Mutating a minibinder against an Actinomycetes ribonuclease

Target ribonuclease sequence: MAQGATSVIGCDEVGRGPLAGPVVAGLVVWDPSIETWPEGLYDSKAITEKRRGPVATAVREVFPHHALGEASAAEVDTEGINNALGIAVVRGLLSLATRGVAIGHSVLLLDGSVDYVTKHLPHPLRVVTREKADRDCVSVAAASVVAKVYRDEHMVSLAKEYPQYGFESHKGYGSASHKEAIRRHGLTPEHRPSWIRL

Starting minibinder sequence: QFDYDEYEFTEEEKEELKELLKDDEEEDIKDAAEFLNAFKKFAKKVKGGKYAKMWKVYKDTLKENGAKNIFKNFQ

Structure prediction before any mutation:
Amino acid sequence: MAQGATSVIGCDEVGRGPLAGPVVAGLVVWDPSIETWPEGLYDSKAITEKRRGPVATAVREVFPHHALGEASAAEVDTEGINNALGIAVVRGLLSLATRGVAIGHSVLLLDGSVDYVTKHLPHPLRVVTREKADRDCVSVAAASVVAKVYRDEHMVSLAKEYPQYGFESHKGYGSASHKEAIRRHGLTPEHRPSWIRL
Amino acid sequence: QFDYDEYEFTEEEKEELKELLKDDEEEDIKDAAEFLNAFKKFAKKVKGGKYAKMWKVYKDTLKENGAKNIFKNFQ
Repeated sequence: MAQGATSVIGCDEVGRGPLAGPVVAGLVVWDPSIETWPEGLYDSKAITEKRRGPVATAVREVFPHHALGEASAAEVDTEGINNALGIAVVRGLLSLATRGVAIGHSVLLLDGSVDYVTKHLPHPLRVVTREKADRDCVSVAAASVVAKVYRDEHMVSLAKEYPQYGFESHKGYGSASHKEAIRRHGLTPEHRPSWIRL
Repeated sequence: QFDYDEYEFTEEEKEELKELLKDDEEEDIKDAAEFLNAFKKFAKKVKGGKYAKMWKVYKDTLKENGAKNIFKNFQ
């Protein structure tokens, strides 16, 4: 390996804005031995819902070290979104570390401009923030895809438990139909009460 | 044989760690204790910290995923 080569843990989140469900952080480790990956990762918004599952499967095969961390709707509501994101990322980092990933020798690359993670760690890590990193950093783009698939599947599963709300379609976001369902049926434990203005 | 009293854990924290790590070898117990002690020390320095919440997050996550070599891999 070239001198100075360092692994990168790309991190991106899904579920910051919904009225219900968890926030999910994806973490994908890149190192220089990974030279190829699925096409279209850098334009992840263009990946159709039908294609997203297969792309996530290919990502998990190409990037053998990956993890998900989540924070529940209750944690979002009680701790606030930035702390909940930090909790989600910490859970993902702990998952990688227990599987043998050398977190201390990696750069944590966070999509966005805010480091919501460091204050929750046992000591500082090398953290880099980069706005729109999912468009030009492959591990962040990969993280965004696996997090999206996971959270969408989670919300589809919640729709089986709470069929009245349309979680399979709106994924917990505040669509008109979701708000109407809330007016008619009230809140579930999966809602974020302090986020809801009807 | 592991001496949790070498660290500044509360009595409740010690009981939680003893249960969490009861099936682990002493070397792994030491690694996990040093990891959680490092977290405790760092949390005291950070304003706006949520020590009780993050202690529970760390403990529960290590229970679910295992605690082996956690400090070694975070350093």

The site combined a helical face of the target, including I87, V90, R91, L94 and A97, with two loop stretches, G100 to H105 and T118 to P124. Helix 2 of the 75-residue binder lay against the loop around target P122, helix 3 ran along the helical face, and helix 4 reached target A97 and I103. All structures and binding effects described here were computed, not measured.

Each step mutated the binder's baseline, meaning the best design so far. The first, V57W in helix 3, was predicted to weaken binding greatly. The valine had rested against target R91, and the tryptophan variant could not be placed reliably on the target. The bulky indole may not have fitted between the two helices.

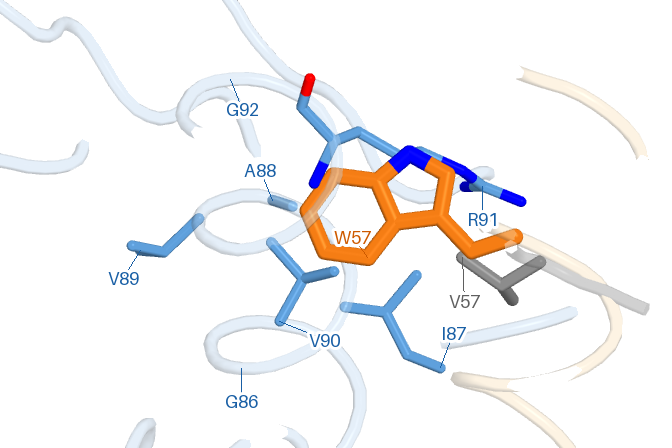
V57W laid onto the earlier design's pose, with the old side chain gray, the new one orange, and target residues including I87, V90 and R91 blue. These views use one predicted model apiece and draw its polar contacts as dashes; the text counts only contacts that most of the models share.

Pairing Y58L in helix 3 with N73K in helix 4 was also predicted to weaken binding greatly. Binder Y58 had touched target V90 and L94 and hydrogen-bonded to the H120 backbone, while binder N73 had bonded to the target's A97 backbone. No dependable bound arrangement emerged, so the loss could not be assigned to either mutation.

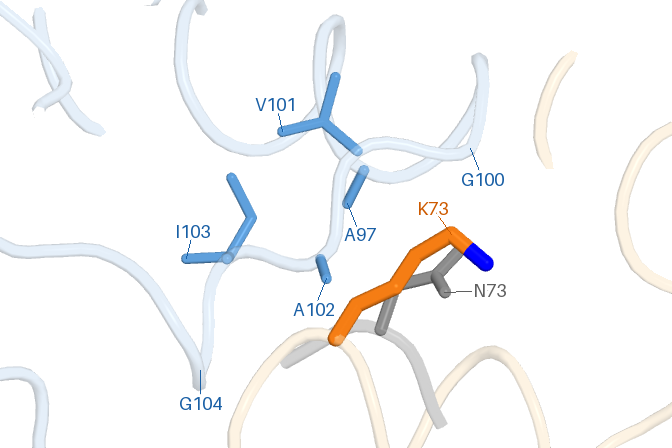
N73K beside target A97 and the loop from G100 to G104.

M54N and Y58W, both in helix 3, sharply weakened predicted binding. The methionine had sat among target I87, V90 and H120, close to the tyrosine's contacts. A shorter polar residue beside a larger ring plausibly spoiled that fit, although the modelled complex was too uncertain to show how.

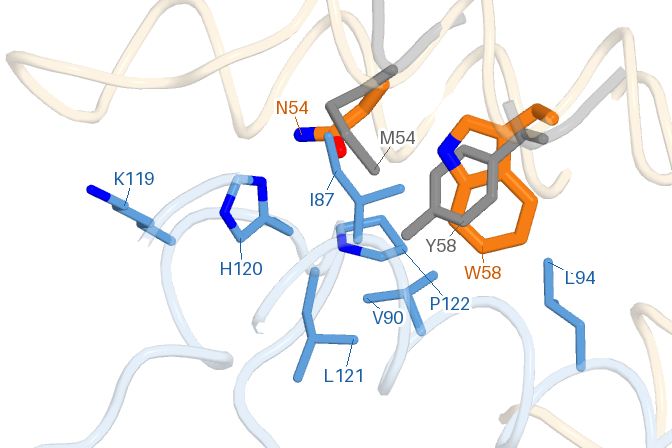
M54N and Y58W with target I87, V90, L94 and H120.

The next step combined M54H with I70W and was predicted to weaken binding severely. Binder I70, in helix 4, had lain against target L94 and A97. Both mutations put rigid rings where nonaromatic side chains had fitted, but without a trustworthy placement of the variant, crowding remained only a guess.

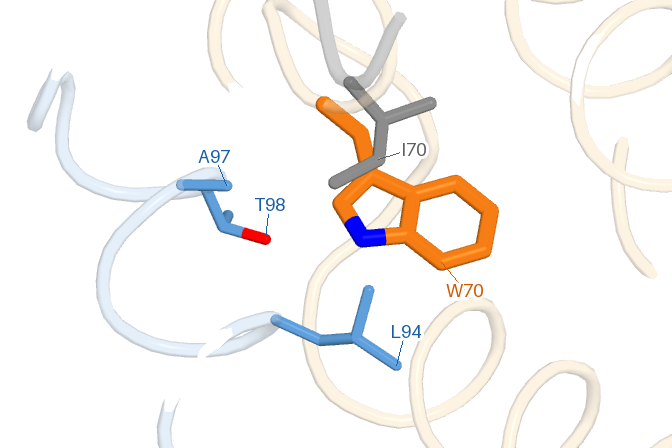
I70W near target L94, A97 and T98.

K53V in helix 3 was predicted to strengthen binding greatly and entered the baseline. The lysine had touched target E75, E79 and I87, forming a salt bridge with E75, but its positive charge also sat near target R91. Valine kept the contacts with E79 and I87 and carried no charge. Elsewhere, binder F39 gained target L121, while binder M54 and Y58 lost I87 and V90, respectively. Relief from repulsion probably outweighed the lost salt bridge, a reminder to consider all the neighbours of a charged residue.

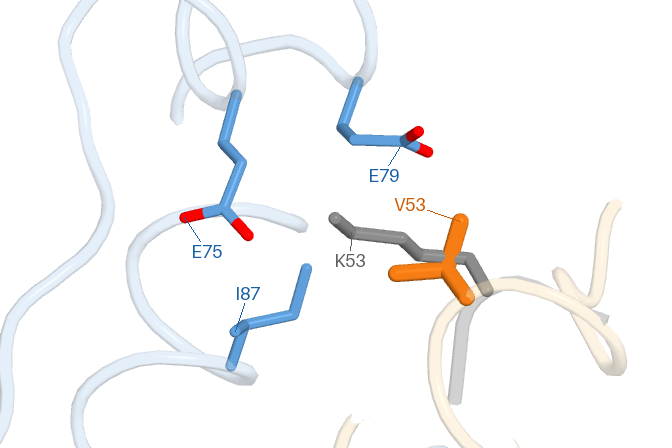
K53V with target E75, E79 and I87.

Together, F35V in helix 2 and N73M were predicted to weaken binding. The valine still reached target P122. The methionine retained the main-chain hydrogen bonds to target I103 and G104, which need no particular side chain, but could not reproduce the asparagine's bond to the A97 backbone. Binder F42 also lost touch with target L121 and P122, while binder Y58 and F71 gained P122. The missing hydrogen bond may have mattered, but neither mutation was tested alone.

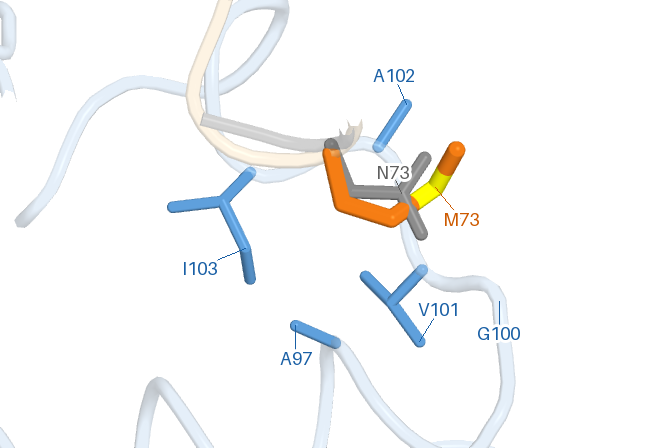
N73M among target A97, G100, V101 and I103.

V57W, now on the baseline carrying K53V, was predicted to weaken binding greatly. Once more, a valine resting on target R91 gave way to a variant with no reliable bound position. Shortening binder residue 53, one helical turn away, had apparently not made room for tryptophan.

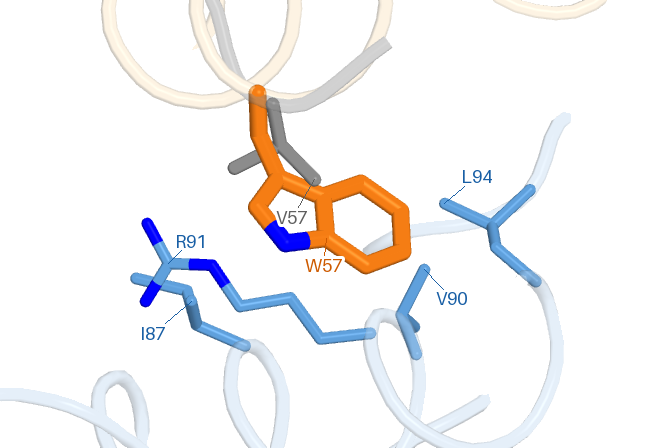
V57W laid onto the earlier design's pose, with target I87, V90, R91 and L94.

With K30E in helix 2 and T61E in helix 3, predicted binding became much weaker. Binder residue 30 had no lasting target contact in either form. The glutamate at 61 kept the threonine's contact with target L94 and added a hydrogen bond to T98, so the contacts did not explain the loss. Placing a carboxylate beside a leucine may have carried a desolvation cost, or the charge reversal at 30 may have acted indirectly.

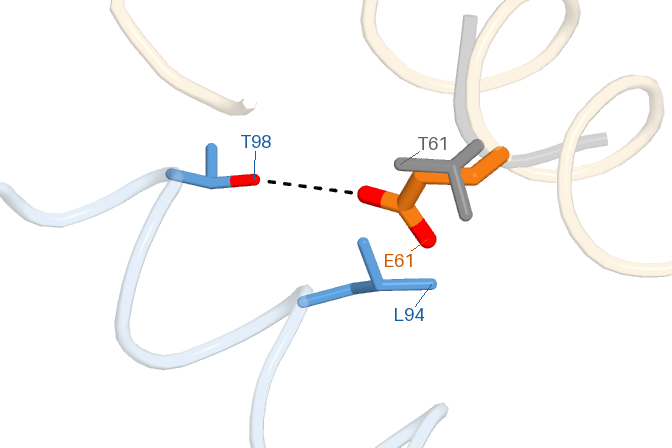
T61E beside target L94 and T98.

F42M in helix 2 left predicted binding about the same, and the baseline kept its phenylalanine. The ring had touched target K119, L121 and P122, whereas methionine touched only L121. This suggested that the ring's broader contact with the loop contributed little on balance.

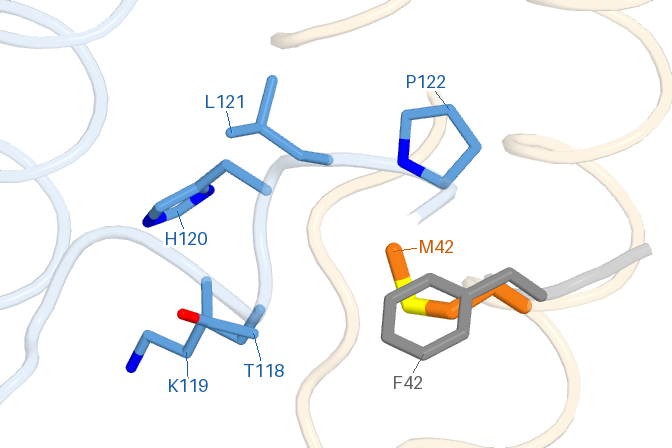
F42M along the target loop from T118 to P122.

A38K in helix 2, combined with V57L, was predicted to weaken binding substantially. The alanine had only grazed target P122 and H123, and the lysine settled against P122. Leucine at 57 still met target R91, but binder V53 lost target E79 and binder F39 lost target L121. A larger residue at 57 may have nudged the binder out of place, consistent with the tryptophan results, though the lysine could also have been responsible.

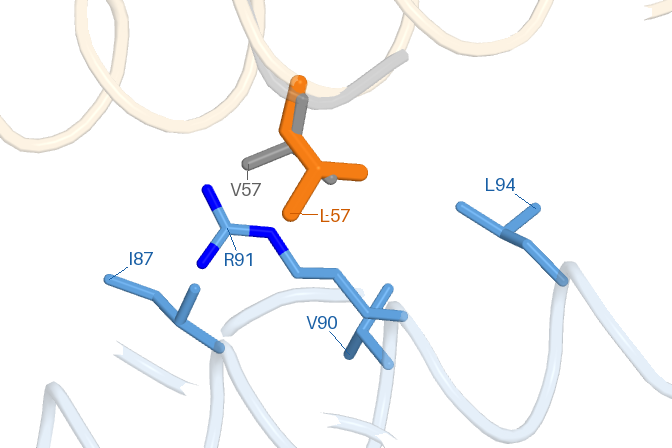
V57L facing target I87, V90, R91 and L94.

Y58L with F74L was predicted to weaken binding by a wide margin. Leucine at 58 kept target L94 but lost the hydrogen bond to the H120 backbone. Binder F74, in helix 4, had nestled among target L93, L94, A97, I103 and L121, and its smaller replacement no longer reached L93 or L121. Both leucines were hydrophobic, yet neither reproduced the aromatic residue's interactions, and either could have contributed to the loss.

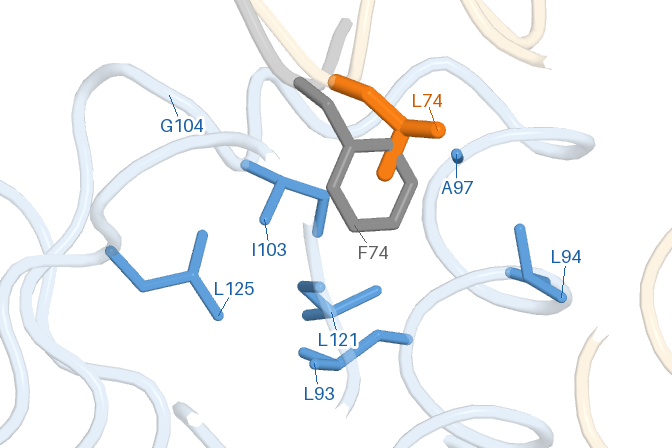
F74L among target L93, L94, A97, I103 and L121.

K50N and L62I, both in helix 3, were predicted to strengthen binding, and both joined K53V in the baseline. The lysine's salt bridge to target E79 disappeared, and the asparagine made no persistent contact in this model. Binder residue 62 had none before or after. The contacts therefore did not account for the gain, and neither mutation could be credited alone.

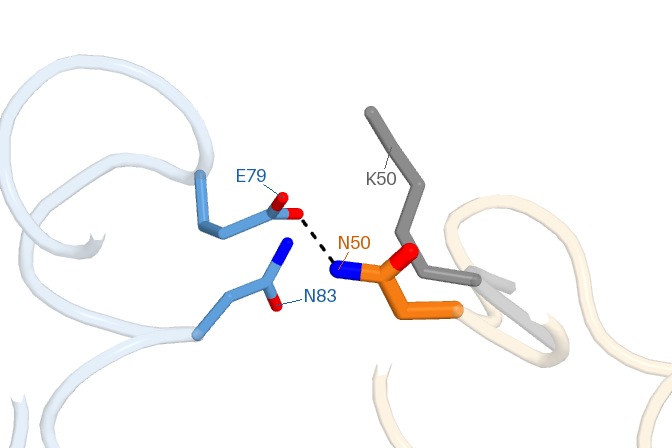
K50N near target E79 and N83.

The single mutation F39L in helix 2 was predicted to weaken binding greatly. In this baseline the phenylalanine spanned target H120, L121 and P122, while leucine reached only P122. A new contact between binder A38 and that proline did not compensate. The broad, flat ring seemed necessary to cover this part of the loop.

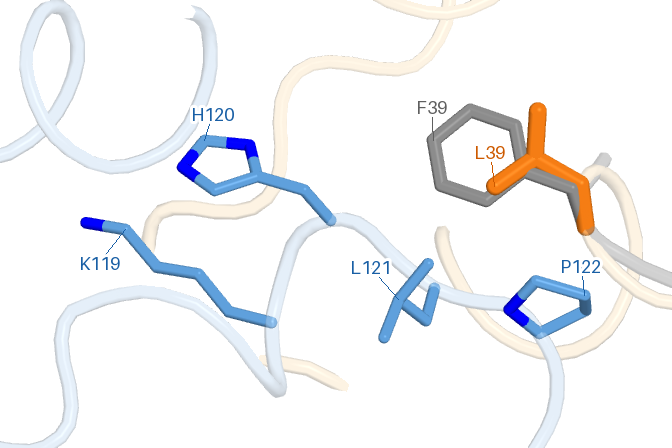
F39L against target K119, H120, L121 and P122.

On its own, M54N sharply weakened predicted binding. Methionine had touched target V90 and H120. Asparagine stayed against H120 and hydrogen-bonded to it, but gave up V90, and binder F74 lost target L121. The new polar bond was apparently a poor exchange for a long nonpolar side chain bridging the target's helix and loop.

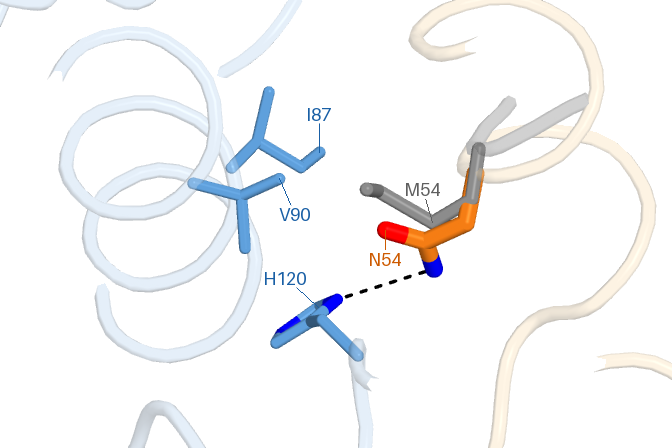
M54N with target I87, V90 and H120.

F42R was predicted to strengthen binding and was carried into the baseline. The phenylalanine had lain against target K119, L121 and P122. Arginine lay against T118 and P122 and hydrogen-bonded to the backbone of T118 and L121. Loops often leave carbonyl oxygens exposed, and arginine offers hydrogen-bond donors at the end of a long, flexible chain. Those bonds could explain why it helped where nonpolar methionine had made little difference.

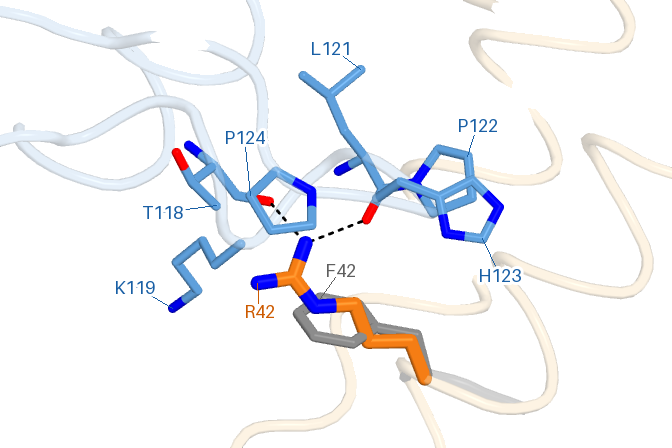
F42R beside target T118, K119, L121 and P122.

Combining F39T with F74Y was predicted to weaken binding severely. Threonine merely brushed target P122, giving up the ring's coverage of H120 and L121. Tyrosine at 74 kept target L94 and L121 but traded L93, A97 and I103 for P122, L125 and a main-chain bond to G104. Hydrogen bonds that binder N50 made in this baseline, to target H120 and the K119 backbone, also vanished. The earlier F39L result made threonine a likely contributor, while the tyrosine's hydroxyl may have suited the hydrophobic pocket poorly.

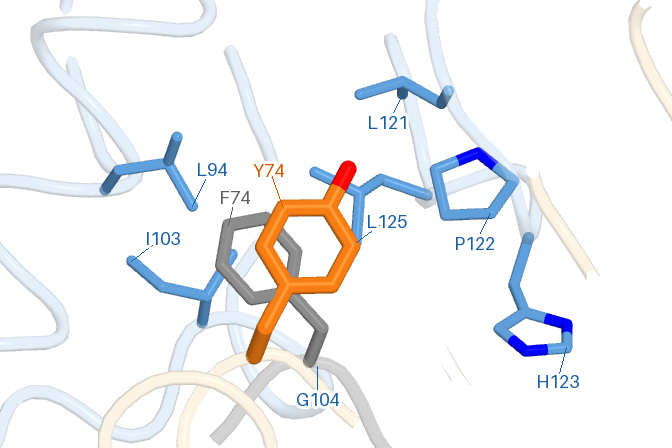
F74Y with target L94, I103, G104, L121, P122 and L125.

Y58L alone was predicted to weaken binding greatly. Leucine retained target L94 but lost V90 and the hydrogen bond to the H120 backbone. Nearby, binder N50 switched from target K119 and H120 to E79, and new contacts from binder V46 and G48 did not make up the difference. Tyrosine probably suited this spot because its ring covered the helix while its hydroxyl reached the loop, a geometry that neither leucine nor tryptophan would reproduce.

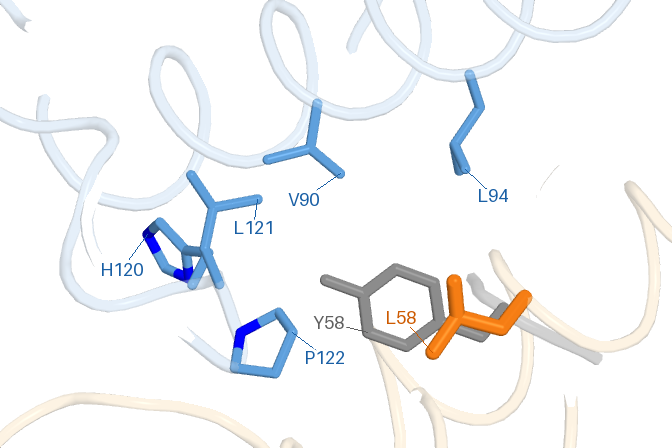
Y58L among target V90, L94, H120, L121 and P122.

The best design overall carried F42R, K50N, K53V and L62I, and was predicted to bind far more strongly than the starting minibinder, with a confidently modelled interface.

Final sequence: QFDYDEYEFTEEEKEELKELLKDDEEEDIKDAAEFLNAFKKRAKKVKGGNYAVMWKVYKDTIKENGAKNIFKNFQ

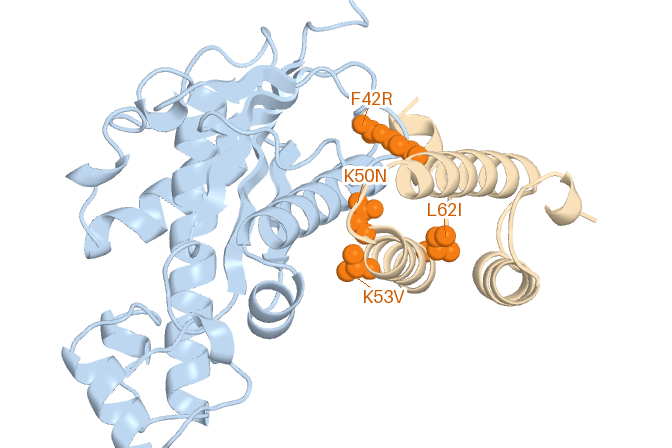
The whole final complex, with the target pale blue, the binder pale orange and the side chains changed by F42R, K50N, K53V and L62I as orange spheres.

The predictions favored a closely fitted hydrophobic centre. On the binder, that meant phenylalanine at 39 across target H120 to P122, methionine at 54 between target V90 and H120, and tyrosine at 58 linking target V90 and L94 to the H120 backbone. Single mutations supported each of these. Binder F74 in the pocket around target L93 and I103, and binder N73 at the target's A97 backbone, also appeared worth keeping, as did T61 and I70, though these were changed only in pairs.

Around that centre, the predictions favored small, uncharged valines at binder 53 and 57 near target R91, and arginine at binder 42 to bond with the loop backbone. Binder N50, which ended up bonded to target K119 and H120, was favored in combination with I62. They argued against positive charge at 53, bulk at 57, and smaller side chains at 39, 54 or 58, even when the replacement offered a new hydrogen bond.